Reshaping a nanobody against a Lentisphaera coproporphyrinogen III oxidase

The starting design is a nanobody modelled on coproporphyrinogen III oxidase from Lentisphaera, possibly a single domain of it. All structures and outcomes here are computed predictions, untested by experiment.

Target sequence: MKLFYTLISLLSVQLISAEDAKPSFSEFILGKWEFDIPNAIKEQEKGLKKELPEKLKDQVRAQLEGATVIIKKDEIEVLLIASEKKLKYTVKEVGPNYIKTSITYPLGGVESRTFIYENNLLYIREGNKNYMILKKPTKQ

Starting nanobody, numbered sequentially rather than by an antibody scheme: QVQLQESGGGLVQAGGSLRLSCAASGSIDVLSTLTWYRQAPGKQREWVATMLSEDFIVYASSVEGRFTLSRDNAKNTVYLQMNSLKPEDTAVYYCNLELLIFRYWGQGTQVTVSS

In silico complex, binder last:
């Protein structure tokens, strides 16, 4: 009788822990992302309260279409056509569709960023300002 | 890691001119935006002007026509030429460089316009 209860208890824990657990939001966002370029342009225009000239929109498109963002556990890597940049972050709070983070720059300074997933887009923002608007890569 | 250093501030009489410099420690990416802000004592930081490209510059209405942004890519430096200065232009002026999620601030330079 004791052996059966112990075995059942262990099986229940194993069945629950491995296959039924949903990844936390901080795990969900890990991996490769692409820019949502139309919304990146709209965000820029919102901040300026002006429409961007087509030449500048074309430049933004050319630079961002080939770009990749890789989100790692404690680091964001941005691969642009001509450059690679990395930024360390620390998760401070995890919600169902967001994390709140702190960013520490190498020369000092600490800033906050919220990563939030809405309408199939990942926003990285502070207050009402969206610094990056990302989408899952298009598979071919 | 980009460091920004402002210079060119000082004391000037109303109607005078100053040129502020924002020097970057490395090359400025083509997607970078450079913005000048100013802050007077006890007031919120105020947007002054933003350069999105050499051909696209936006000014706050309070400075348009008096202030001009320009850049020297060889020196990694952006200039704010300030003409027809008024006492209300008195503030600490900060330059900011933004590339996507990355933001860099200078330490500021004081501009004082006497009446």
């Amino acid at each position: 009788m004791k052996l059966f209860y112990t075995l059942i208890s262990l099986l229940s824990v194993q069945l629950i822990s491995a296959e039924d657990a949903k990844p936390s939001f901080s795990e969900f966002i890990l991996g490769k992302w692409e820019f949502d370029i139309p919304n990146a342009i709209k965000e820029q225009e919102k901040g300026l309260k002006k429409e961007l000239p087509e030449k500048l929109k074309d430049q933004v498109r050319a630079q961002l279409e080939g770009a990749t963002v890789i989100i790692k556990k404690d680091e964001i890597e941005v691969l642009l056509i001509a450059s690679e940049k990395k930024l360390k972050y620390t998760v401070k709070e995890v919600g169902p569709n967001y994390i709140k983070t702190s960013i520490t720059y190498p020369l000092g300074g600490v800033e906050s960023r919220t990563f939030i997933y809405e309408n199939n887009l990942l926003y990285i923002r502070e207050g009402n300002k969206n610094y990056m608007i990302l989408k899952k890569p298009t598979k071919q | 890691q980009v460091q920004l250093q402002e210079s060119g501030g000082g004391l000037v009489q109303a109607g005078g001119s100053l040129r502020l410099s924002c020097a970057a420690s490395g090359s400025i990416d083509v997607l970078s935006t450079l913005t000048w802000y100013r802050q007077a004592p006890g007031k919120q930081r105020e947007w002054v002007a933003t350069m999105l490209s050499e051909d696209f510059i936006v000014y706050a209405s309070s400075v348009e026509g008096r202030f001009t942004l320009s850049r020297d890519n060889a020196k990694n430096t952006v200039y704010l030429q300030m003409n027809s200065l008024k006492p209300e232009d008195t503030a600490v002026y900060y330059c900011n460089l933004e590339l996507l999620i990355f933001r860099y601030w200078g330490q500021g330079t004081q501009v004082t316009v006497s009446s």

The binder's CDR1 and CDR2 lie against the target's helices: Leu31 meets Val60, Gln63 and Leu64, while Asp55 pairs with Lys55. CDR3 covers the target's strands, with Leu99, Leu100, Ile101 and Phe102 on a largely hydrophobic surface, flanked by the charged Glu98 and Arg103. Each trial makes replacements in the best design so far, called the template.

Problem 1. Determine whether predicted binding rises after L52S/L99I/L100R.

Solution. No, it falls sharply in the prediction, with no reliable pose. In the template, binder Leu52 lies against target Gln44, Leu48 and Leu56, Leu99 against Leu80 and Lys85, and Leu100 against Phe35 and Met132. Putting charged arginine into that last, greasy site is plausibly costly, but the replacements cannot be judged separately. The template stays.

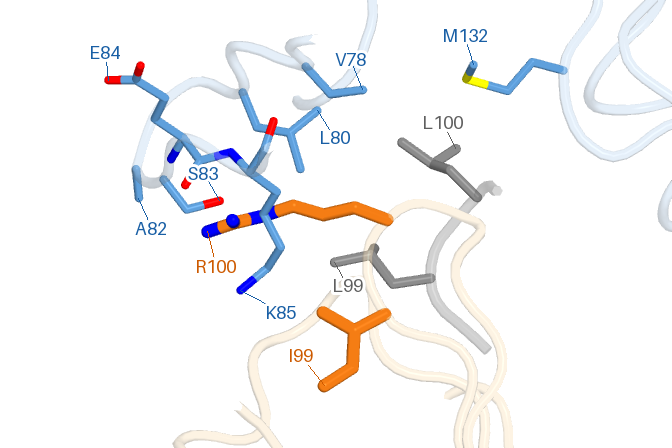
L100R and L99I laid onto the template's pose near target Leu80, Lys85 and Met132, with old side chains gray, new ones orange and target residues blue. Throughout, dashed lines are the polar contacts of just the one model drawn; the text goes by what most predictions agree on, which may be fewer bonds.

Problem 2. Would V58I/R103N be expected to disrupt binding?

Solution. No, predicted binding looks undisturbed. In CDR2, Ile58 rests on target Leu48, which valine only grazes. Asn103 gives up arginine's contacts with target Glu126 and Tyr131, but hydrogen-bonds to Glu111 and removes a positive charge near Arg113. Gains and losses may cancel, and neither replacement is kept.

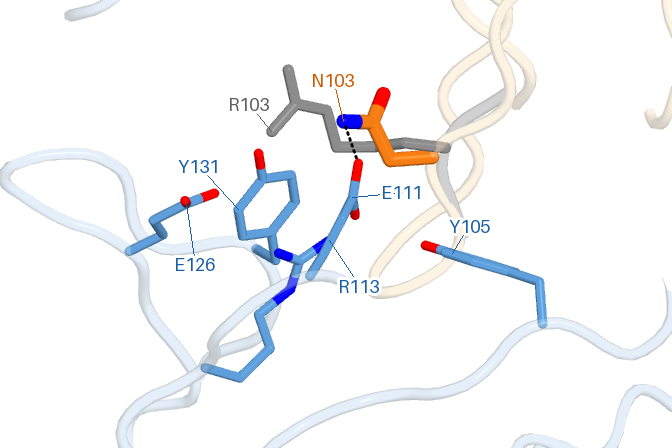
R103N beside target Glu111, Arg113, Glu126 and Tyr131.

Problem 3. Does L52F improve predicted binding?

Solution. No, the modelled effect is roughly neutral. The CDR2 phenylalanine keeps leucine's contact with target Leu48 but loses Gln44 and Leu56. Its broader hydrophobic face may make up the difference. The template is unchanged.

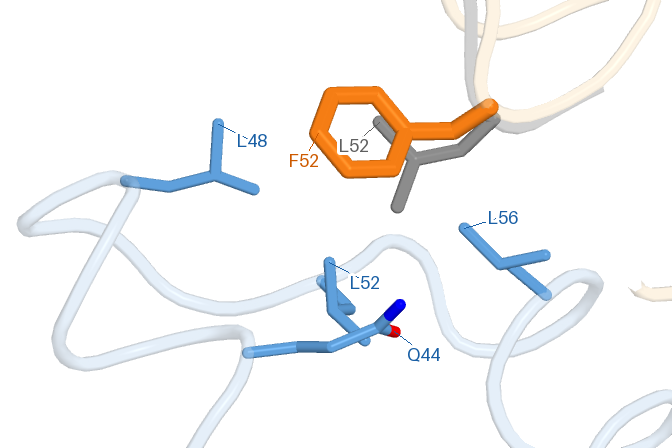
L52F among target Gln44, Leu48 and Leu56.

Problem 4. Tighter or looser predicted binding after V58Y/L99V/I101Y?

Solution. Much looser, by prediction, and the binder finds no dependable placement. The template's Ile101 nestles among target Leu87, Arg113, Ile124 and Met132, where tyrosine may be too bulky. Valine also shortens the reach of position 99 toward target Leu80, and Tyr58 adds a ring at the edge. Any of these could be responsible, and all are dropped.

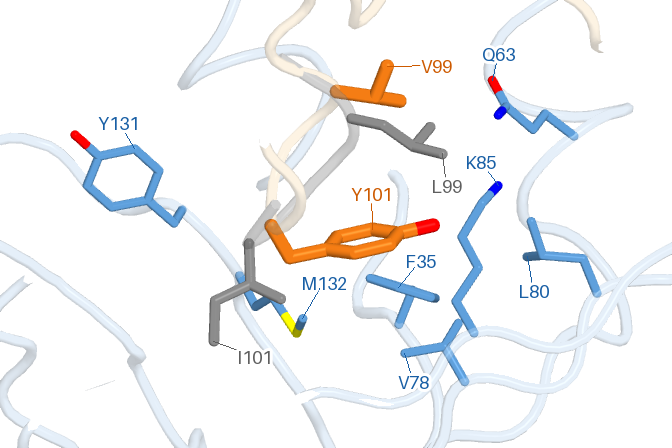
I101Y and L99V near target Phe35, Leu80, Tyr131 and Met132.

Problem 5. Could R103W cost the binder some of its modelled grip?

Solution. Yes, the predicted grip loosens greatly, leaving no trustworthy pose. Arg103 forms a salt bridge with target Glu126 and a hydrogen bond with Tyr131. Uncharged asparagine is tolerated here in trial 2, alongside V58I, so lost charge alone seems an unlikely cause. More probably, the bulky indole suits this polar site poorly. Arginine stays.

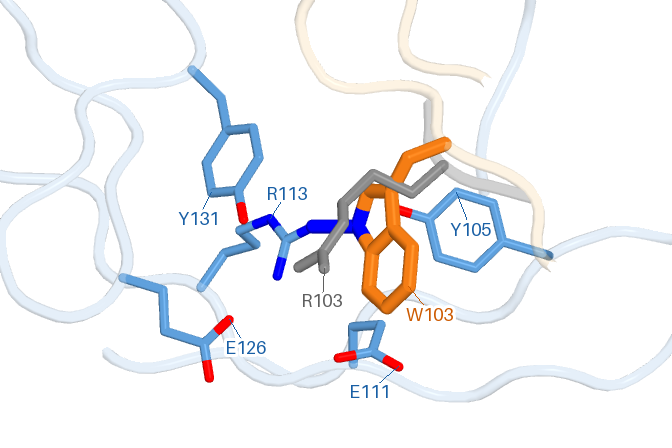
R103W near target Tyr105, Glu111, Glu126 and Tyr131.

Problem 6. Determine whether computed binding rises after T33I/L52V/V58L.

Solution. Yes, it is predicted to rise. Leu58 reaches target Leu48 and Lys50, both of which valine merely brushes. Val52 holds target Leu48 and Leu56 but lets go of Gln44, while CDR1's Ile33, like threonine, hardly meets Gln44. Extra packing at 58 is a plausible but unisolated cause. All three replacements enter the template.

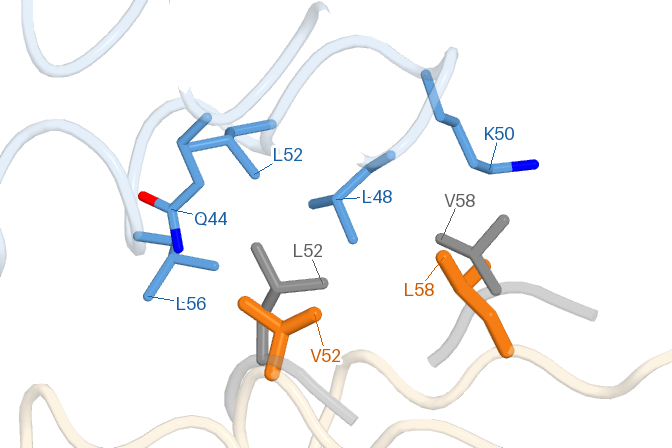
L52V and V58L beside target Gln44, Leu48, Lys50 and Leu56.

Problem 7. Would V52F disrupt binding in the model?

Solution. No, it enhances predicted binding. Phe52 keeps target Leu48 and trades Leu56 for Gln44. Nearby, binder Phe56 shifts from target Leu52 to Leu48, and Leu58 leaves Lys50. The ring may fill the space around Leu48 better than valine does. Trial 3's neutral result compares it with leucine, among different neighbours, so the two results are compatible. Phe52 is carried forward.

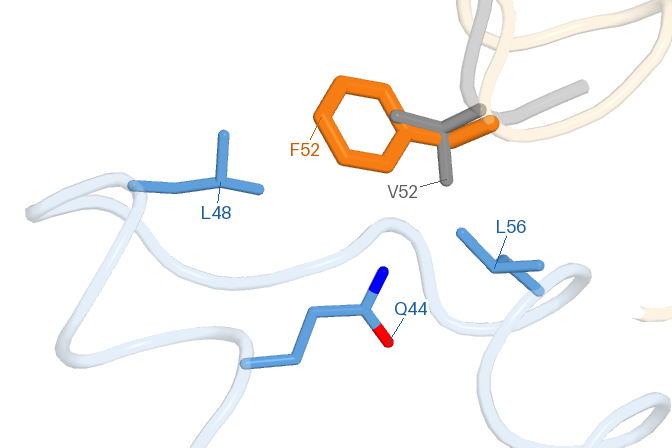
V52F with target Gln44, Leu48 and Leu56.

Problem 8. Does D55T improve modelled binding?

Solution. No, it makes predicted binding worse. The CDR2 aspartate forms a salt bridge with target Lys55, whereas neutral threonine scarcely reaches that lysine. The missing charge pair is the likely cost, and Asp55 is retained.

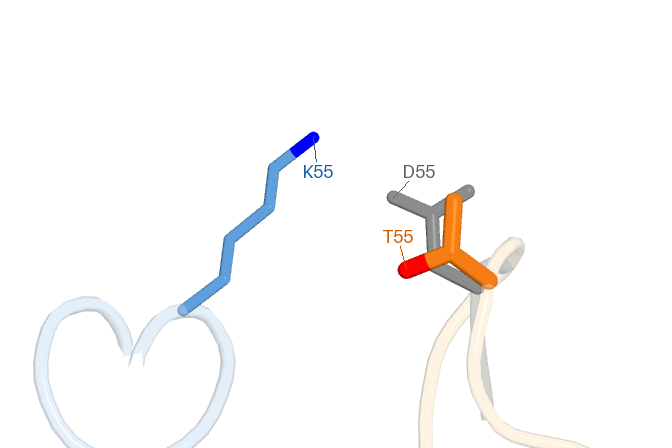
D55T opposite target Lys55.

Problem 9. Is binding predicted to be tighter or looser after L31P/F52D/L100F?

Solution. Far looser in the model, which yields no credible pose. Proline constrains CDR1 and removes the leucine that meets target Val60, Gln63 and Leu64. Aspartate brings charge toward hydrophobic target Leu48, and Phe100 may crowd the site formed by target Phe35, Leu80 and Met132. The blame cannot be divided, and the template stands.

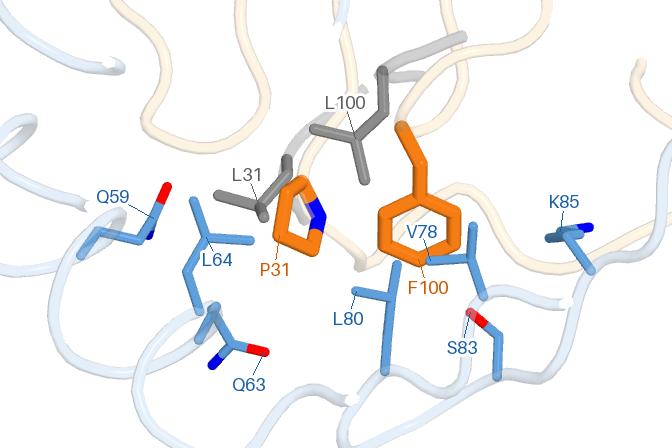
L100F and L31P laid onto the template's pose near target Gln63, Leu64, Val78 and Leu80.

Problem 10. Could L31M cost the binder some predicted grip?

Solution. Yes, the modelled grip loosens. Methionine touches the same target residues as leucine, Val60, Gln63 and Leu64, while CDR3 contacts with target Tyr105 and Tyr131 shuffle. These contacts do not explain the loss, though branched leucine may fit more snugly than flexible methionine. Leu31 stays.

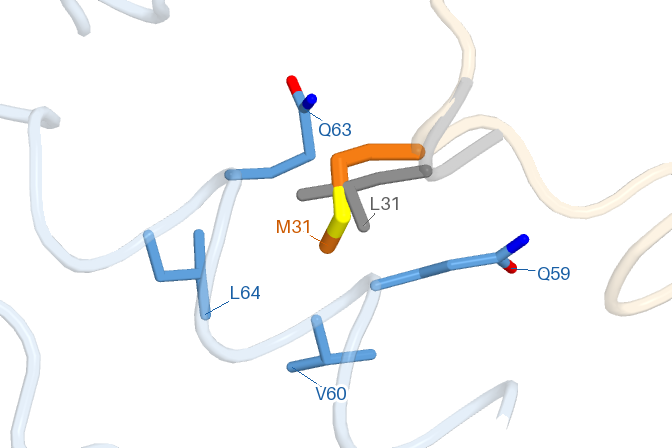
L31M against target Val60, Gln63 and Leu64.

Problem 11. Determine whether modelled binding rises after D29E/R103K.

Solution. Yes, predicted binding rises. In CDR1, Glu29 keeps aspartate's hydrogen bond to target Ser83, and its longer chain also rests on Lys85. The template's Arg103 by now bridges target Glu111 and Glu126. Lys103 keeps the Glu111 bridge and the Tyr131 packing and leans on Tyr105, though it loses the Glu126 bridge and the Tyr131 hydrogen bond and remains near positive Arg113. Elsewhere, binder Leu31 gains target Gln59, while Leu99 and Leu100 leave Leu80. Either replacement could supply the gain, and both are kept.

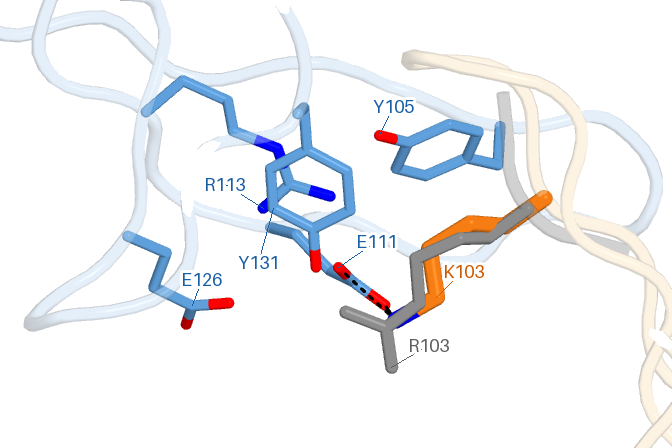
R103K among target Tyr105, Glu111, Arg113, Glu126 and Tyr131.

Problem 12. Would E98D be predicted to disrupt binding?

Solution. Yes, computed binding is severely disrupted. Glu98 in CDR3 forms a salt bridge with target Lys129 and lies against Tyr131, but aspartate makes no lasting contact. It has the same charge and is one carbon shorter, so reach appears to matter. The template keeps Glu98.

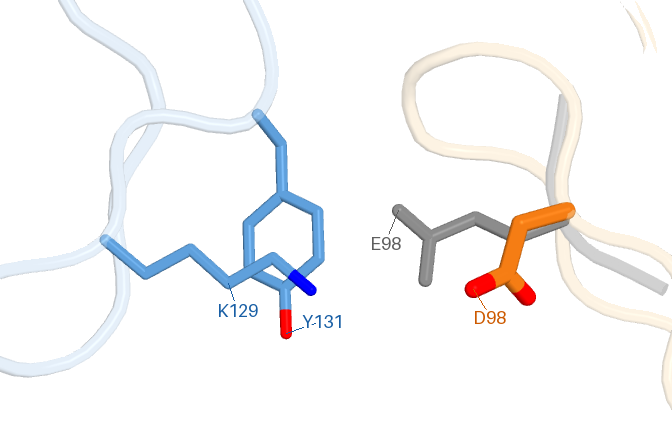
E98D near target Lys129 and Tyr131.

Problem 13. Does D55W improve computed binding?

Solution. No, it makes predicted binding much worse. Tryptophan spreads over target Pro53, Lys55 and Leu56, but the salt bridge disappears and binder Phe56 loses target Leu52. Together with D55T, this suggests that the negative charge is worth more here than added surface. The replacement is discarded.

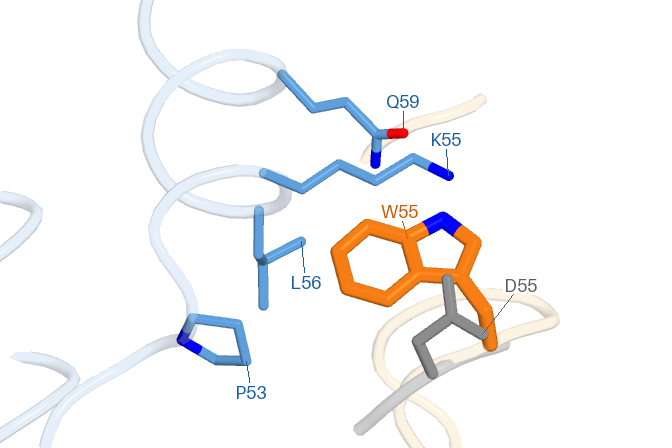
W55 from the D55W replacement beside target Pro53, Lys55 and Leu56.

Problem 14. Tighter or looser modelled binding after S53K/F56L?

Solution. The prediction is much looser. Binder Phe56 spans target Leu48, Lys50, Leu52, Pro53 and Leu56, while leucine keeps only Leu48. Lys53, like the serine before it, hardly engages the target, and binder Asp55 loses its salt bridge. Losing the ring probably matters, although the added positive charge could also contribute. Neither is kept.

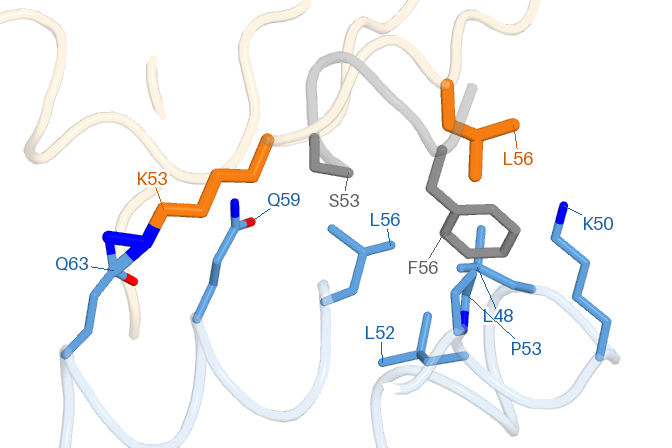
F56L and S53K near target Leu48, Leu52, Pro53, Leu56 and Gln59.

Problem 15. Could V30E/L31Y/L58S cost the binder some of its predicted grip?

Solution. Yes, the computed grip loosens drastically, and no convincing pose emerges. The template's Val30 and Leu31 sit on the target helix bearing Gln59 and Gln63, and Leu58 rests on Lys50. Added charge at 30, bulk at 31 or lost packing at 58 could each hurt. The template is retained.

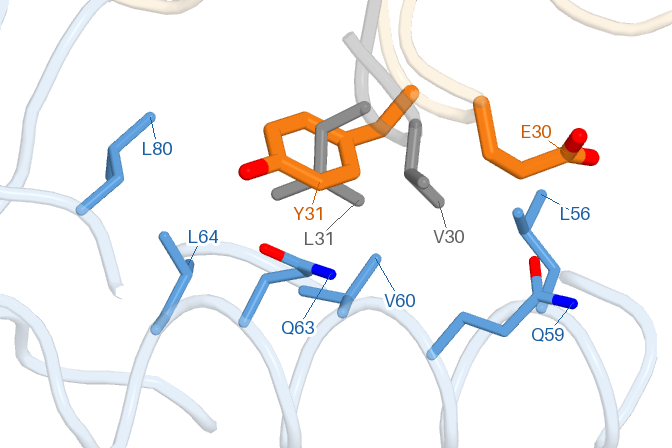
L31Y and V30E near target Gln59, Val60, Gln63 and Leu64.

The best design is the template from trial 11, carrying D29E/T33I/L52F/V58L/R103K. It is predicted to bind far better than the start, with a confidently modelled interface.

Final sequence: QVQLQESGGGLVQAGGSLRLSCAASGSIEVLSILTWYRQAPGKQREWVATMFSEDFILYASSVEGRFTLSRDNAKNTVYLQMNSLKPEDTAVYYCNLELLIFKYWGQGTQVTVSS

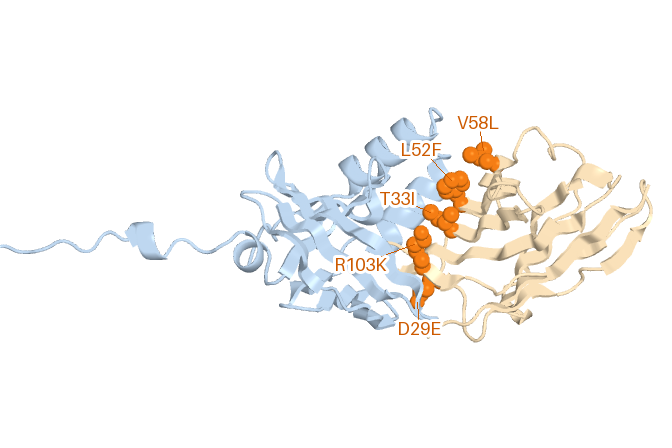
The whole final complex, with the target pale blue, the binder pale orange and side chains that differ from the start as orange spheres.

The predictions favor a binder with hydrophobic side chains on both the helices and the strands of this target, bordered by well-placed charges. On the helices, they favor Leu31 against target Val60 and Leu64, and Phe52 and Phe56 around target Leu48, with Leu58 alongside. On the strands, the binder's Leu99, Leu100, Ile101 and Phe102 remain throughout, although none is tested alone. At the borders, the predictions favor Asp55 for target Lys55, a full-length Glu98 for target Lys129, and a polar residue at 103, best seen as lysine in combination with Glu29.

They argue against removing the charge at 55, shortening Glu98, and placing methionine at 31 or tryptophan at 103. Charged or bulkier residues in the hydrophobic CDR3 stretch also look risky, though that evidence comes only from combined replacements.